The target is the small ribosomal subunit protein uS2 from bacteria, and the binder is a 63-residue minibinder.

Target sequence: MSYFQLEDMLRAGVHFGHLARRWSPKMKPYIFMEKNGVHIIDLQKTLVLADNALNALDAIAQTGREIMFVGTKKQAKNIIAAEAERAGMPYVCERWLGGMLTNFSTIRQSIRRMNAIDRMETDGTYDMITKKERLMLGREREKLMRILGGIATMTRIPAALFIVDIKKEHIAIKEARSLGIPIFAMVDTNCDPDLVDYVIPANDDAIRSIQLMVKAVADTIVNARALKVEQEVLAKMDEADGSEAEPEDPAAPESAE

Starting design: MSREDEVMEELVELFFEEFDALRERYGDPDISVNEMLEDPDWEEDIDRIFEKAEERMERRERR

This is the structural model for those sequences.
Amino acid sequence: MSYFQLEDMLRAGVHFGHLARRWSPKMKPYIFMEKNGVHIIDLQKTLVLADNALNALDAIAQTGREIMFVGTKKQAKNIIAAEAERAGMPYVCERWLGGMLTNFSTIRQSIRRMNAIDRMETDGTYDMITKKERLMLGREREKLMRILGGIATMTRIPAALFIVDIKKEHIAIKEARSLGIPIFAMVDTNCDPDLVDYVIPANDDAIRSIQLMVKAVADTIVNARALKVEQEVLAKMDEADGSEAEPEDPAAPESAE
Amino acid sequence: MSREDEVMEELVELFFEEFDALRERYGDPDISVNEMLEDPDWEEDIDRIFEKAEERMERRERR
């Protein structure tokens, strides 16, 4: 499936890489040229690789498994949160804590703690503790929500990660690789593409470029989930029609027609 | 070199010529492309540059 036009990527500045002196030589196959000391990413390759990546993410999303969005750099934080929430997927946008995947059981304890504090407001517990204790619980809950809020509903490790800026998110990559979790990523000219499973050669600094890619990933997931729901509804309608056509009543066959 | 490569080289030249003109116009010769793309004060000028690039691409496709 074709997810992008070349014009979309040009408008977003997807092709503007880093300074040539900061490049990873492993990115050579994805670089079109150097101009004024800046590498220009080969968007024809980005188009093909992005289609391949989004087709794979579509297949994962159709299974009902979760895809985690990761992006903590200033330009990505709000985009990651907004698009992952729209797609109903877990995300990390504030800060990656070591062990978020590899020590997920401990992370889940912190999430349960956050949820327990939330219940204290409605179950009468707040009436039984001091004002000082309420303030301390409120601060603890706010801190947990800021860091863990994006994964609060995640009950198992995700089927895949989508990452903005693999150099910044090196800890998340290390954890995903140790667990065998497929990694999809925007990979700029200063990054090692061998660290990820699905490389999308792209500018990872420009807000327009990040928005274009993250929105497309979120749209793909939304569409995959909508198709799954539609297929489930149609299957139930066919099953119900088969039951109501159980007056397919052999005694009144529409063979008279 | 393919025709698509020739178009892309022409577009890259257009982009950097227009970016240099903006740097001179605003008196900021060292501003990076990504900084220009992020700055809302430059948004209208940046959009015009991308419009020129699209027009150039369309003309090349008709040849």
């Amino acid at each position: 499936m074709s997810y992008f036009q070349l014009e979309d990527m040009l408008r977003a500045g997807v092709h503007f890489g880093h300074l040539a002196r900061r490049w990873s030589p492993k990115m050579k196959p994805y670089i079109f040229m150097e101009k004024n000391g800046v590498h220009i990413i080969d968007l024809q390759k980005t188009l093909v690789l992005a289609d391949n990546a989004l087709n794979a993410l579509d297949a994962i999303a159709q299974t009902g498994r979760e895809i985690m969005f990761v992006g903590t750099k200033k330009q990505a934080k709000n985009i990651i949160a907004a698009e992952a929430e729209r797609a109903g997927m877990p995300y990390v946008c504030e800060r990656w804590l070591g062990g978020m995947l590899t020590n997920f059981s401990t992370i889940r304890q912190s999430i349960r703690r956050m949820n327990a504090i939330d219940r204290m407001e409605t179950d009468g517990t707040y009436d039984m503790i001091t004002k000082k204790e309420r303030l301390m619980l409120g601060r603890e809950r706010e801190k947990l929500m800021r860091i863990l809020g994006g994964i609060a509903t995640m009950t198992r490790i995700p089927a895949a990660l989508f990452i903005v800026d693999i150099k910044k998110e090196h800890i998340a990559i290390k954890e995903a690789r140790s667990l065998g979790i497929p990694i999809f990523a925007m990979v700029d000219t200063n990054c090692d593409p061998d660290l990820v499973d699905y490389v999308i050669p792209a500018n990872d600094d420009a807000i327009r470029s990040i928005q274009l890619m993250v929105k497309a990933v979120a749209d793909t997931i939304v569409n995959a989930r909508a198709l799954k729901v539609e297929q489930e509804v149609l299957a139930k309608m066919d099953e119900a029609d088969g039951s109501e056509a159980e007056p397919e009543d052999p005694a009144a066959p529409e063979s008279a027609e | 070199m393919s025709r698509e490569d020739e178009v892309m080289e022409e577009l890259v030249e257009l982009f950097f010529e227009e970016f240099d003109a903006l740097r001179e116009r605003y008196g900021d010769p060292d501003i990076s492309v990504n900084e220009m793309l992020e700055d809302p004060d430059w948004e209208e000028d940046i959009d015009r540059i991308f419009e020129k690039a699209e027009e150039r691409m369309e003309r090349r496709e008709r040849r």

The structures and binding effects described here are all computed predictions; none has been measured.

Phe15 sits on the binder's first helix, where its ring packs against the target's Leu10, His15 and Phe16. I need a binder at least as good as the starting design, so does the phenylalanine 15 to valine variant clear that bar? No, it is predicted to fall short, and the starting design stays the running best. Val15 has no reliably modelled position, so its contacts can't be read. A likely reason is size: valine offers these neighbors much less surface than a phenylalanine ring.

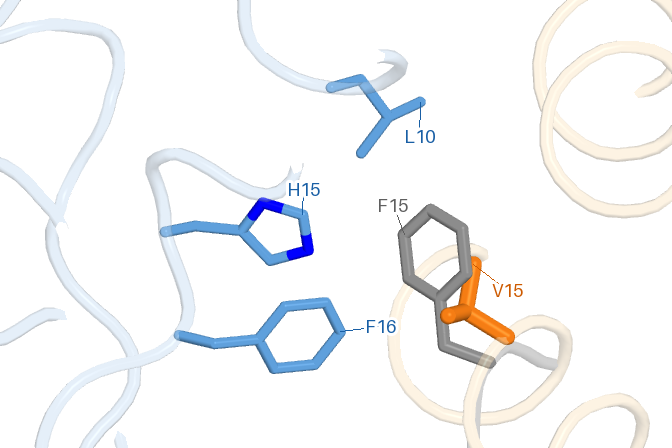
Phenylalanine 15 to valine, with the old side chain in gray, the new one in orange and the target's Leu10, His15 and Phe16 in blue. The close-ups each come from a single predicted structure, whose polar contacts are dashed; the text goes by what most predictions agree on, which may be fewer bonds.

Leu37, on the second helix, packs against the target's Ala206. Does replacing leucine 37 with alanine weaken or strengthen binding to the target? It weakens it, and by a wide margin in the predictions, so leucine is kept. The model gives no trustworthy placement for Ala37. Alanine keeps only a stub of leucine's greasy side chain, which probably leaves this spot underfilled.

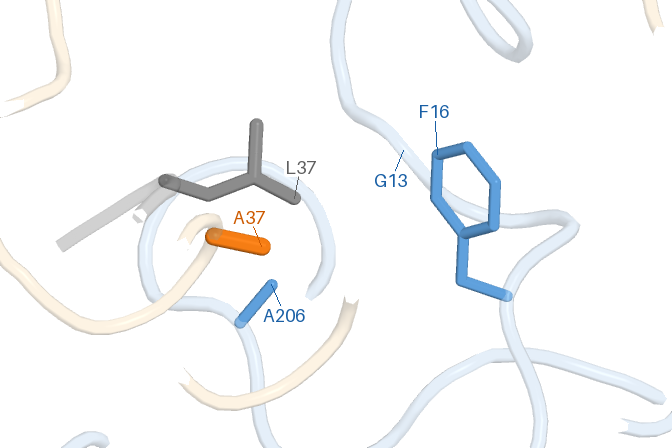
Leucine 37 to alanine, near the target's Gly13, Phe16 and Ala206.

The next variant carries two replacements, asparagine 34 to serine on the second helix and phenylalanine 50 to tyrosine on the third. Asn34 hydrogen-bonds to the target's Asn203 and packs on Asp205, while Phe50 packs on Leu10 and Arg11. Would this variant be preferred over the running best for engaging the target? No, the running best is predicted to bind better and remains in place. Neither new side chain is placed with confidence. Serine's shorter reach may cost the contact with Asn203, but the two replacements came together and can't be judged separately.

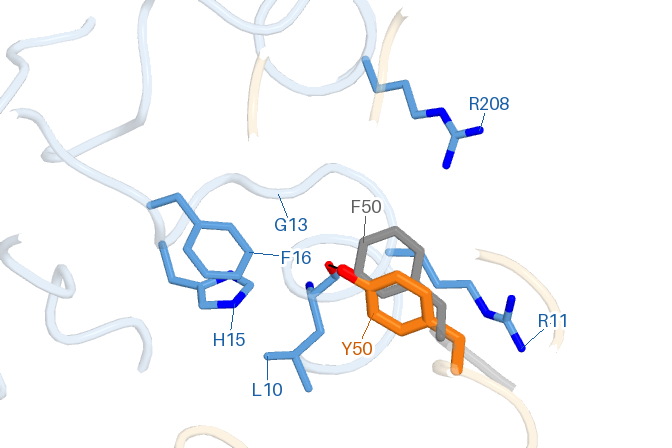
Phenylalanine 50 to tyrosine, with the target's Leu10, Arg11, Gly13, His15, Phe16 and Arg208.

Glu43, on the third helix, only grazes the target's Arg208. Relative to the running best, is the glutamate 43 to phenylalanine variant a tighter or a looser binder? Tighter, according to the predictions, and it becomes the new running best. Phe43 packs on both Arg11 and Arg208, plausibly because a broad ring can lie against the long arginine side chains. The whole binder also shifts in the model: Leu37 gains Gly13, while Met8 loses Leu10 and Phe15 loses both Leu10 and His15. The gain may therefore not belong to the new ring alone.

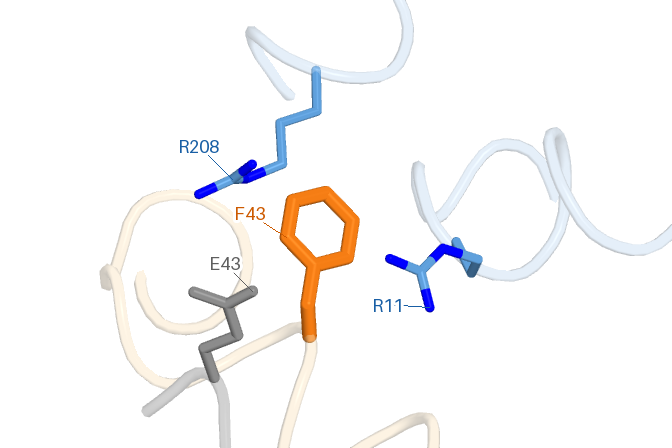
Glutamate 43 to phenylalanine, beside the target's Arg11 and Arg208, with the old binder laid onto the new pose.

Phe16 of the binder, on the first helix, packs on the target's Phe16, Lys35 and Asn36. I need a binder at least as good as the running best; does the phenylalanine 16 to histidine variant qualify? No, it is predicted to be far worse, and phenylalanine is retained. His16 has no dependable modelled position. Histidine is smaller and more polar, which probably suits the target's Phe16 poorly.

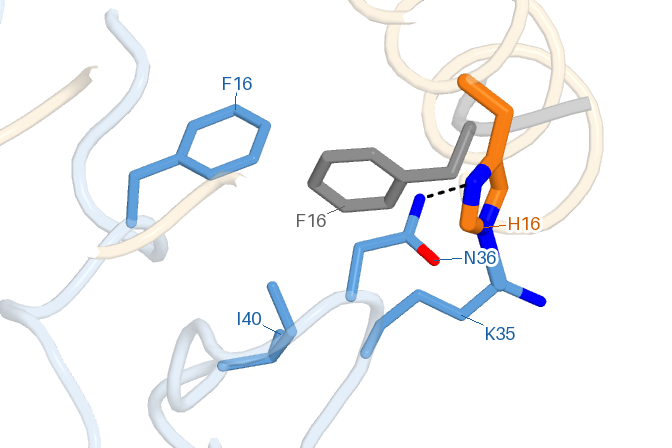
Phenylalanine 16 to histidine, near the target's Phe16, Lys35, Asn36 and Ile40.

Two replacements arrive together again: glutamate 38 to arginine on the second helix and phenylalanine 50 to leucine on the third. Glu38 packs on the target's Ile207, and Phe50 on Leu10 and Arg11. Does the pair weaken or strengthen binding to the target? The predictions say it strengthens it, and both replacements are carried forward. Arg38 now forms a salt bridge with Asp205, a natural match of opposite charges, while Leu50 keeps Arg11 but loses Leu10. Asn34 also gains a hydrogen bond to the backbone of Gly17. The charge match is the likelier source of the gain, though no variant isolates it.

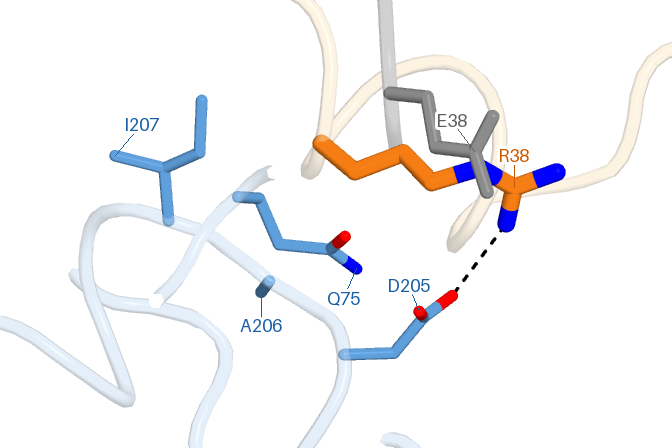
Glutamate 38 to arginine, with the target's Gln75, Asp205, Ala206 and Ile207 and the old binder laid onto the new pose.

Leu50, on the third helix, now packs on the target's Arg11. Would the leucine 50 to aspartate variant be preferred over the running best? No; neither is predicted to bind better, and the running best stays as it is. Asp50 still packs on Arg11. Its negative charge beside a positive arginine may make up for the greasy surface it gives away.

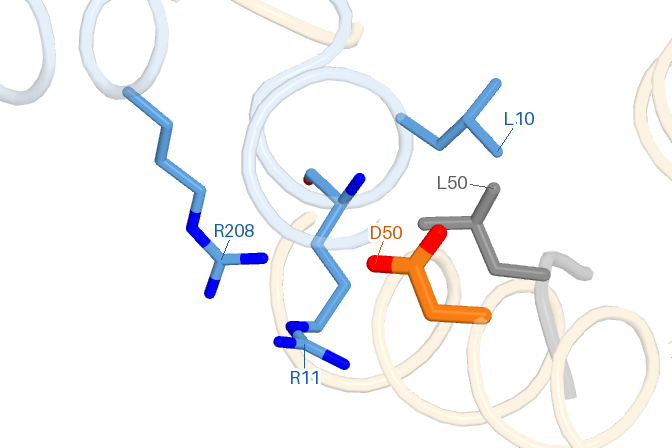
Leucine 50 to aspartate, near the target's Leu10, Arg11 and Arg208.

On the first helix, this variant combines aspartate 5 to valine with phenylalanine 16 to tryptophan. Asp5 packs on the target's Phe32, and the binder's Phe16 on Phe16, Lys35 and Asn36. Is the result a tighter or a looser binder than the running best? Looser, by prediction, so neither replacement is kept. Val5 still reaches Phe32, but Trp16 holds only Lys35 and Asn36. The lost contact between the two phenylalanines may explain the drop, though the change at position 5 could share the blame.

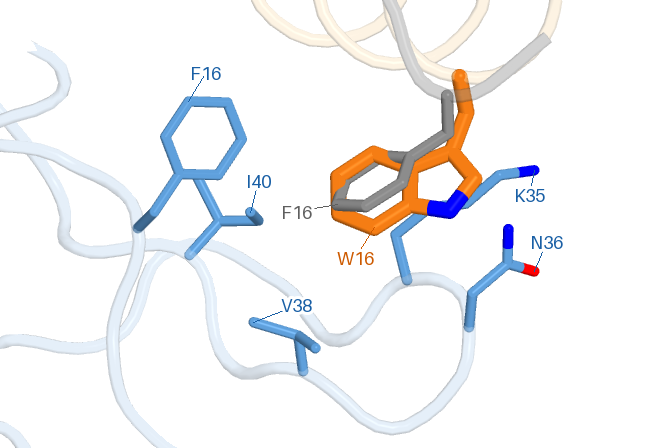
Phenylalanine 16 to tryptophan, with the target's Phe16, Lys35, Asn36, Val38 and Ile40.

Glutamate 13 to glutamine, on the first helix, is joined by arginine 38 to tryptophan on the second. Glu13 has only a marginal contact with the target's Lys35, while Arg38 has its salt bridge with Asp205. Does this variant at least equal the running best? No, it lands far below it in the predictions and is set aside. Gln13 actually gains a hydrogen bond to Lys35, but Trp38 packs on Gln75 and leaves Asp205 unpaired. Losing that charge pair is a reasonable suspect, though not a proven one with two replacements made at once.

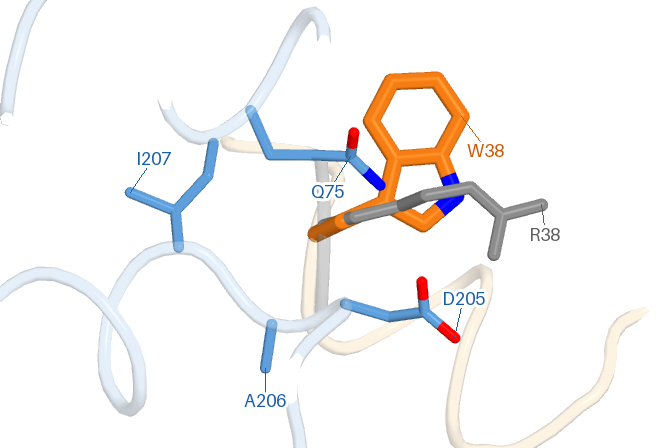
Arginine 38 to tryptophan, near the target's Gln75, Asp205, Ala206 and Ile207.

Two acids on the first helix change next: aspartate 5 to glutamate and aspartate 20 to lysine. Asp5 packs on the target's Phe32, and Asp20 just brushes Asn36. Is binding weakened or strengthened? Weakened, and heavily, in the predictions; both aspartates stay. Glu5 keeps the contact with Phe32, and Lys20 has no steady contact with the target. The listed contacts don't account for so large a loss, nor do they show which replacement causes it.

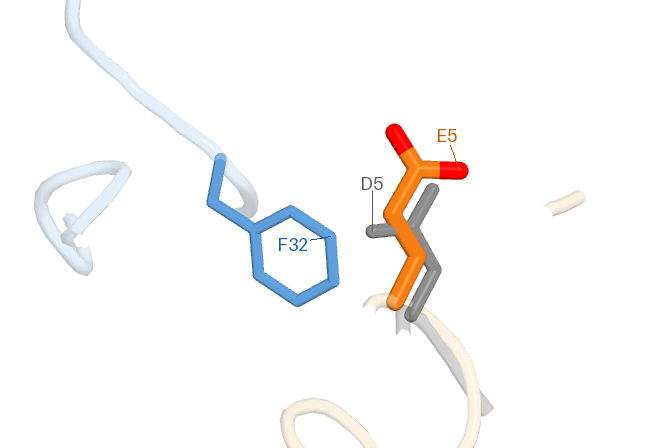
Aspartate 5 to glutamate, beside the target's Phe32.

Phenylalanine 16 to glutamate, on the first helix, is paired with phenylalanine 43 to glutamine on the third. The binder's Phe16 packs on the target's Phe16, Lys35 and Asn36, and Phe43 on Ile207 and Arg208. Would the predictions prefer this variant to the running best? No, the running best is expected to bind far better, and both phenylalanines remain. Neither new side chain has a trustworthy position. Both replacements swap a greasy ring for a polar chain, which probably costs packing at each site, but their shares can't be separated.

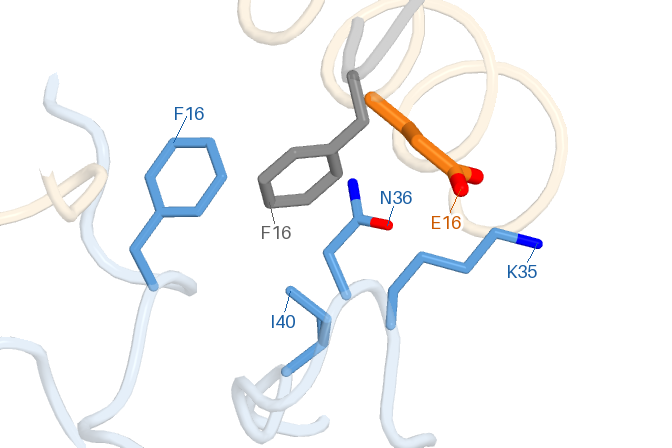
Phenylalanine 16 to glutamate, with the target's Phe16, Lys35, Asn36 and Ile40.

Glu13 returns, this time alone, still making only slight contact with the target's Lys35. Is the glutamate 13 to proline variant tighter or looser than the running best? Far looser, the model predicts, and glutamate is kept. Pro13 isn't placed with confidence. So slight a contact can hardly explain the damage; more likely, proline disturbs the helix, since it fits poorly in the middle of one.

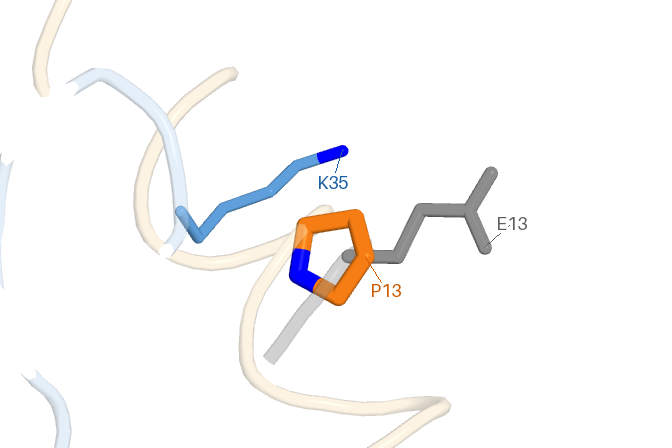
Glutamate 13 to proline, near the target's Lys35.

Now methionine 8 to tyrosine, on the first helix, comes with glutamate 51 to aspartate on the third. Met8 packs on the target's Leu6, Leu10 and Phe32, while Glu51 has no steady contact. Does this variant clear the bar set by the running best? Yes, it is predicted to surpass it, and both replacements are adopted. Tyr8 gives up Leu6 and Leu10 but packs on His15, Phe32, Ile40 and Leu43, and hydrogen-bonds to the backbone of Ile41. Asp51 forms a salt bridge with Arg11, as does the binder's Asp47. Tyrosine's mix of ring and polar group and the added charge pairing could both help; the credit stays shared.

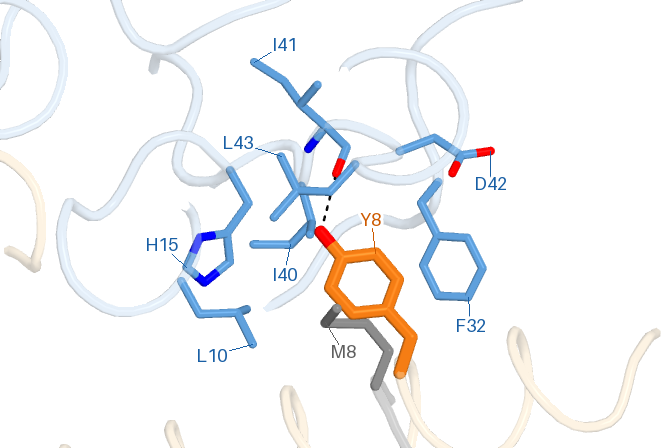
Methionine 8 to tyrosine, with the target's Leu10, His15, Phe32, Ile40, Ile41, Asp42 and Leu43.

Ile46, on the third helix, barely meets the target's Arg208. Does the isoleucine 46 to tyrosine replacement weaken or strengthen binding? It strengthens it in the predictions, giving a new running best. Tyr46 packs on Arg11 and Phe16 and hydrogen-bonds to the backbone of Leu10. The likely reason is that tyrosine brings both an aromatic surface and a polar group to a spot where isoleucine was doing little.

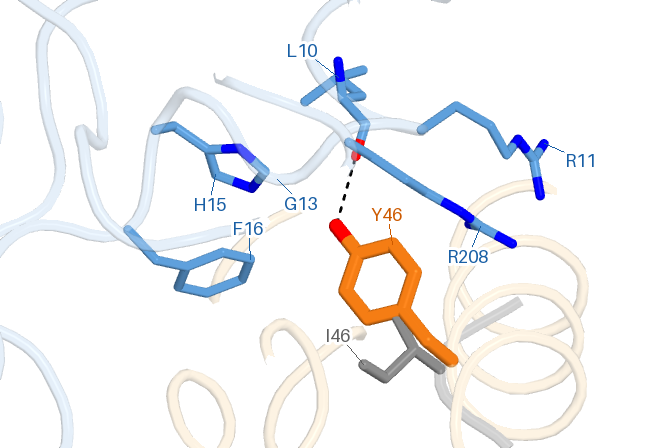
Isoleucine 46 to tyrosine, near the target's Leu10, Arg11, Gly13, His15, Phe16 and Arg208.

Asp20, on the first helix, touches the target's Asn36 only lightly. Would an aspartate 20 to alanine variant be preferred over the running best? No; the two are predicted to bind about equally, and aspartate stays. Ala20 has no steady contact with the target, which suggests that the light touch on Asn36 contributed little.

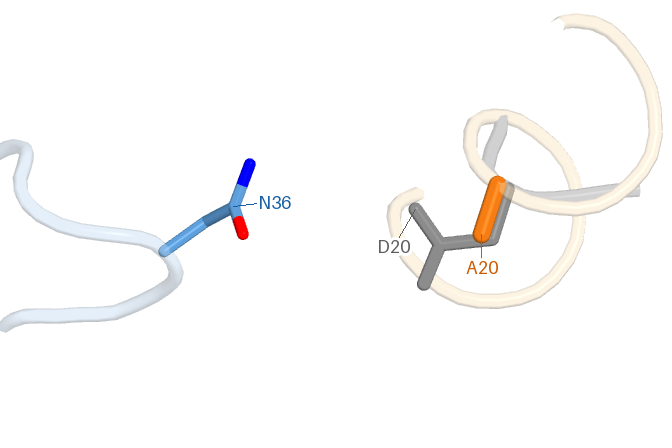
Aspartate 20 to alanine, beside the target's Asn36.

Finally, two first-helix rings change at once: tyrosine 8 to tryptophan and phenylalanine 16 to isoleucine. Tyr8 packs on the target's Phe32, Ile40 and Leu43 and hydrogen-bonds to the backbone of Ile41; the binder's Phe16 packs on Phe16, Lys35 and Asn36. Does that make a tighter or a looser binder than the running best? Much looser, as predicted, so both rings stay. Trp8 gains Leu10 and His15 but loses Ile40 and the hydrogen bond, and Ile16 only skims Lys35 and Asn36. Either loss could matter, and the pair doesn't tell them apart.

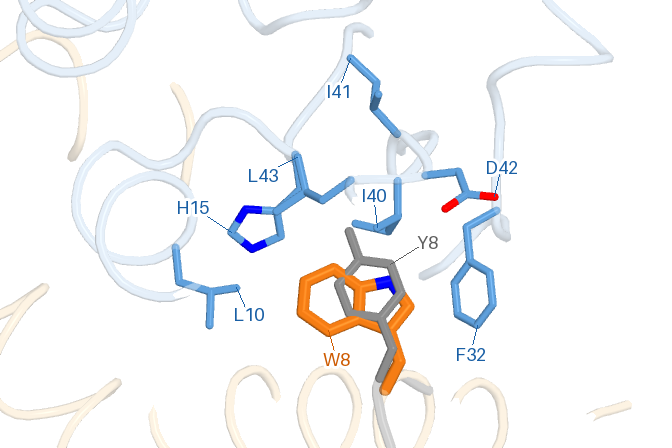
Tyrosine 8 to tryptophan, with the target's Leu10, His15, Phe32, Ile40, Ile41, Asp42 and Leu43.

The overall best is therefore the variant with Tyr8, Arg38, Phe43, Tyr46, Leu50 and Asp51, predicted to bind far better than the starting design.

Final design: MSREDEVYEELVELFFEEFDALRERYGDPDISVNEMLRDPDWFEDYDRILDKAEERMERRERR

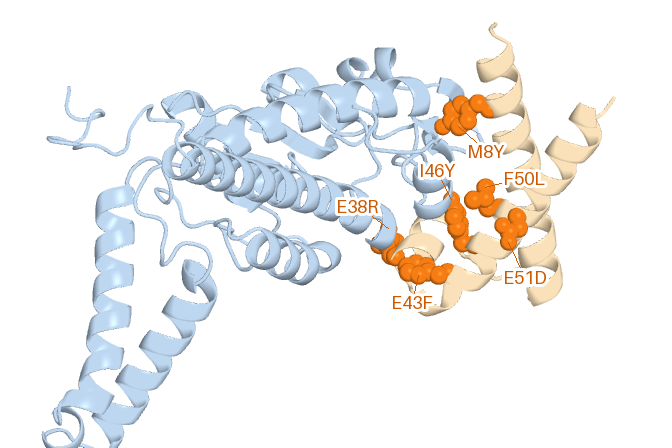
The whole final complex, with the target in pale blue, the binder in pale orange and the side chains that differ from the start as orange spheres.

What does this target want from a binder? On the first helix, the predictions favor phenylalanine at 16, against the target's Phe16, Lys35 and Asn36: histidine alone fails there, and tryptophan, glutamate and isoleucine fail in company. They also favor a full ring at 15 over valine, and tyrosine at 8, though that gain came with a second replacement. On the second helix, leucine at 37 looks hard to shrink, and arginine at 38 suits Asp205, with the caveat that it was never tested alone. On the third, tyrosine at 46 has the clearest support, phenylalanine at 43 works alongside a shifted pose, and acids at 47, 51 and 54 pair with Arg11. Position 50 seems forgiving, at least between leucine and aspartate, and position 20 accepts alanine. The predictions advise against trimming the greasy contacts, putting polar chains in place of the ring at 16, or placing proline at 13 within the first helix.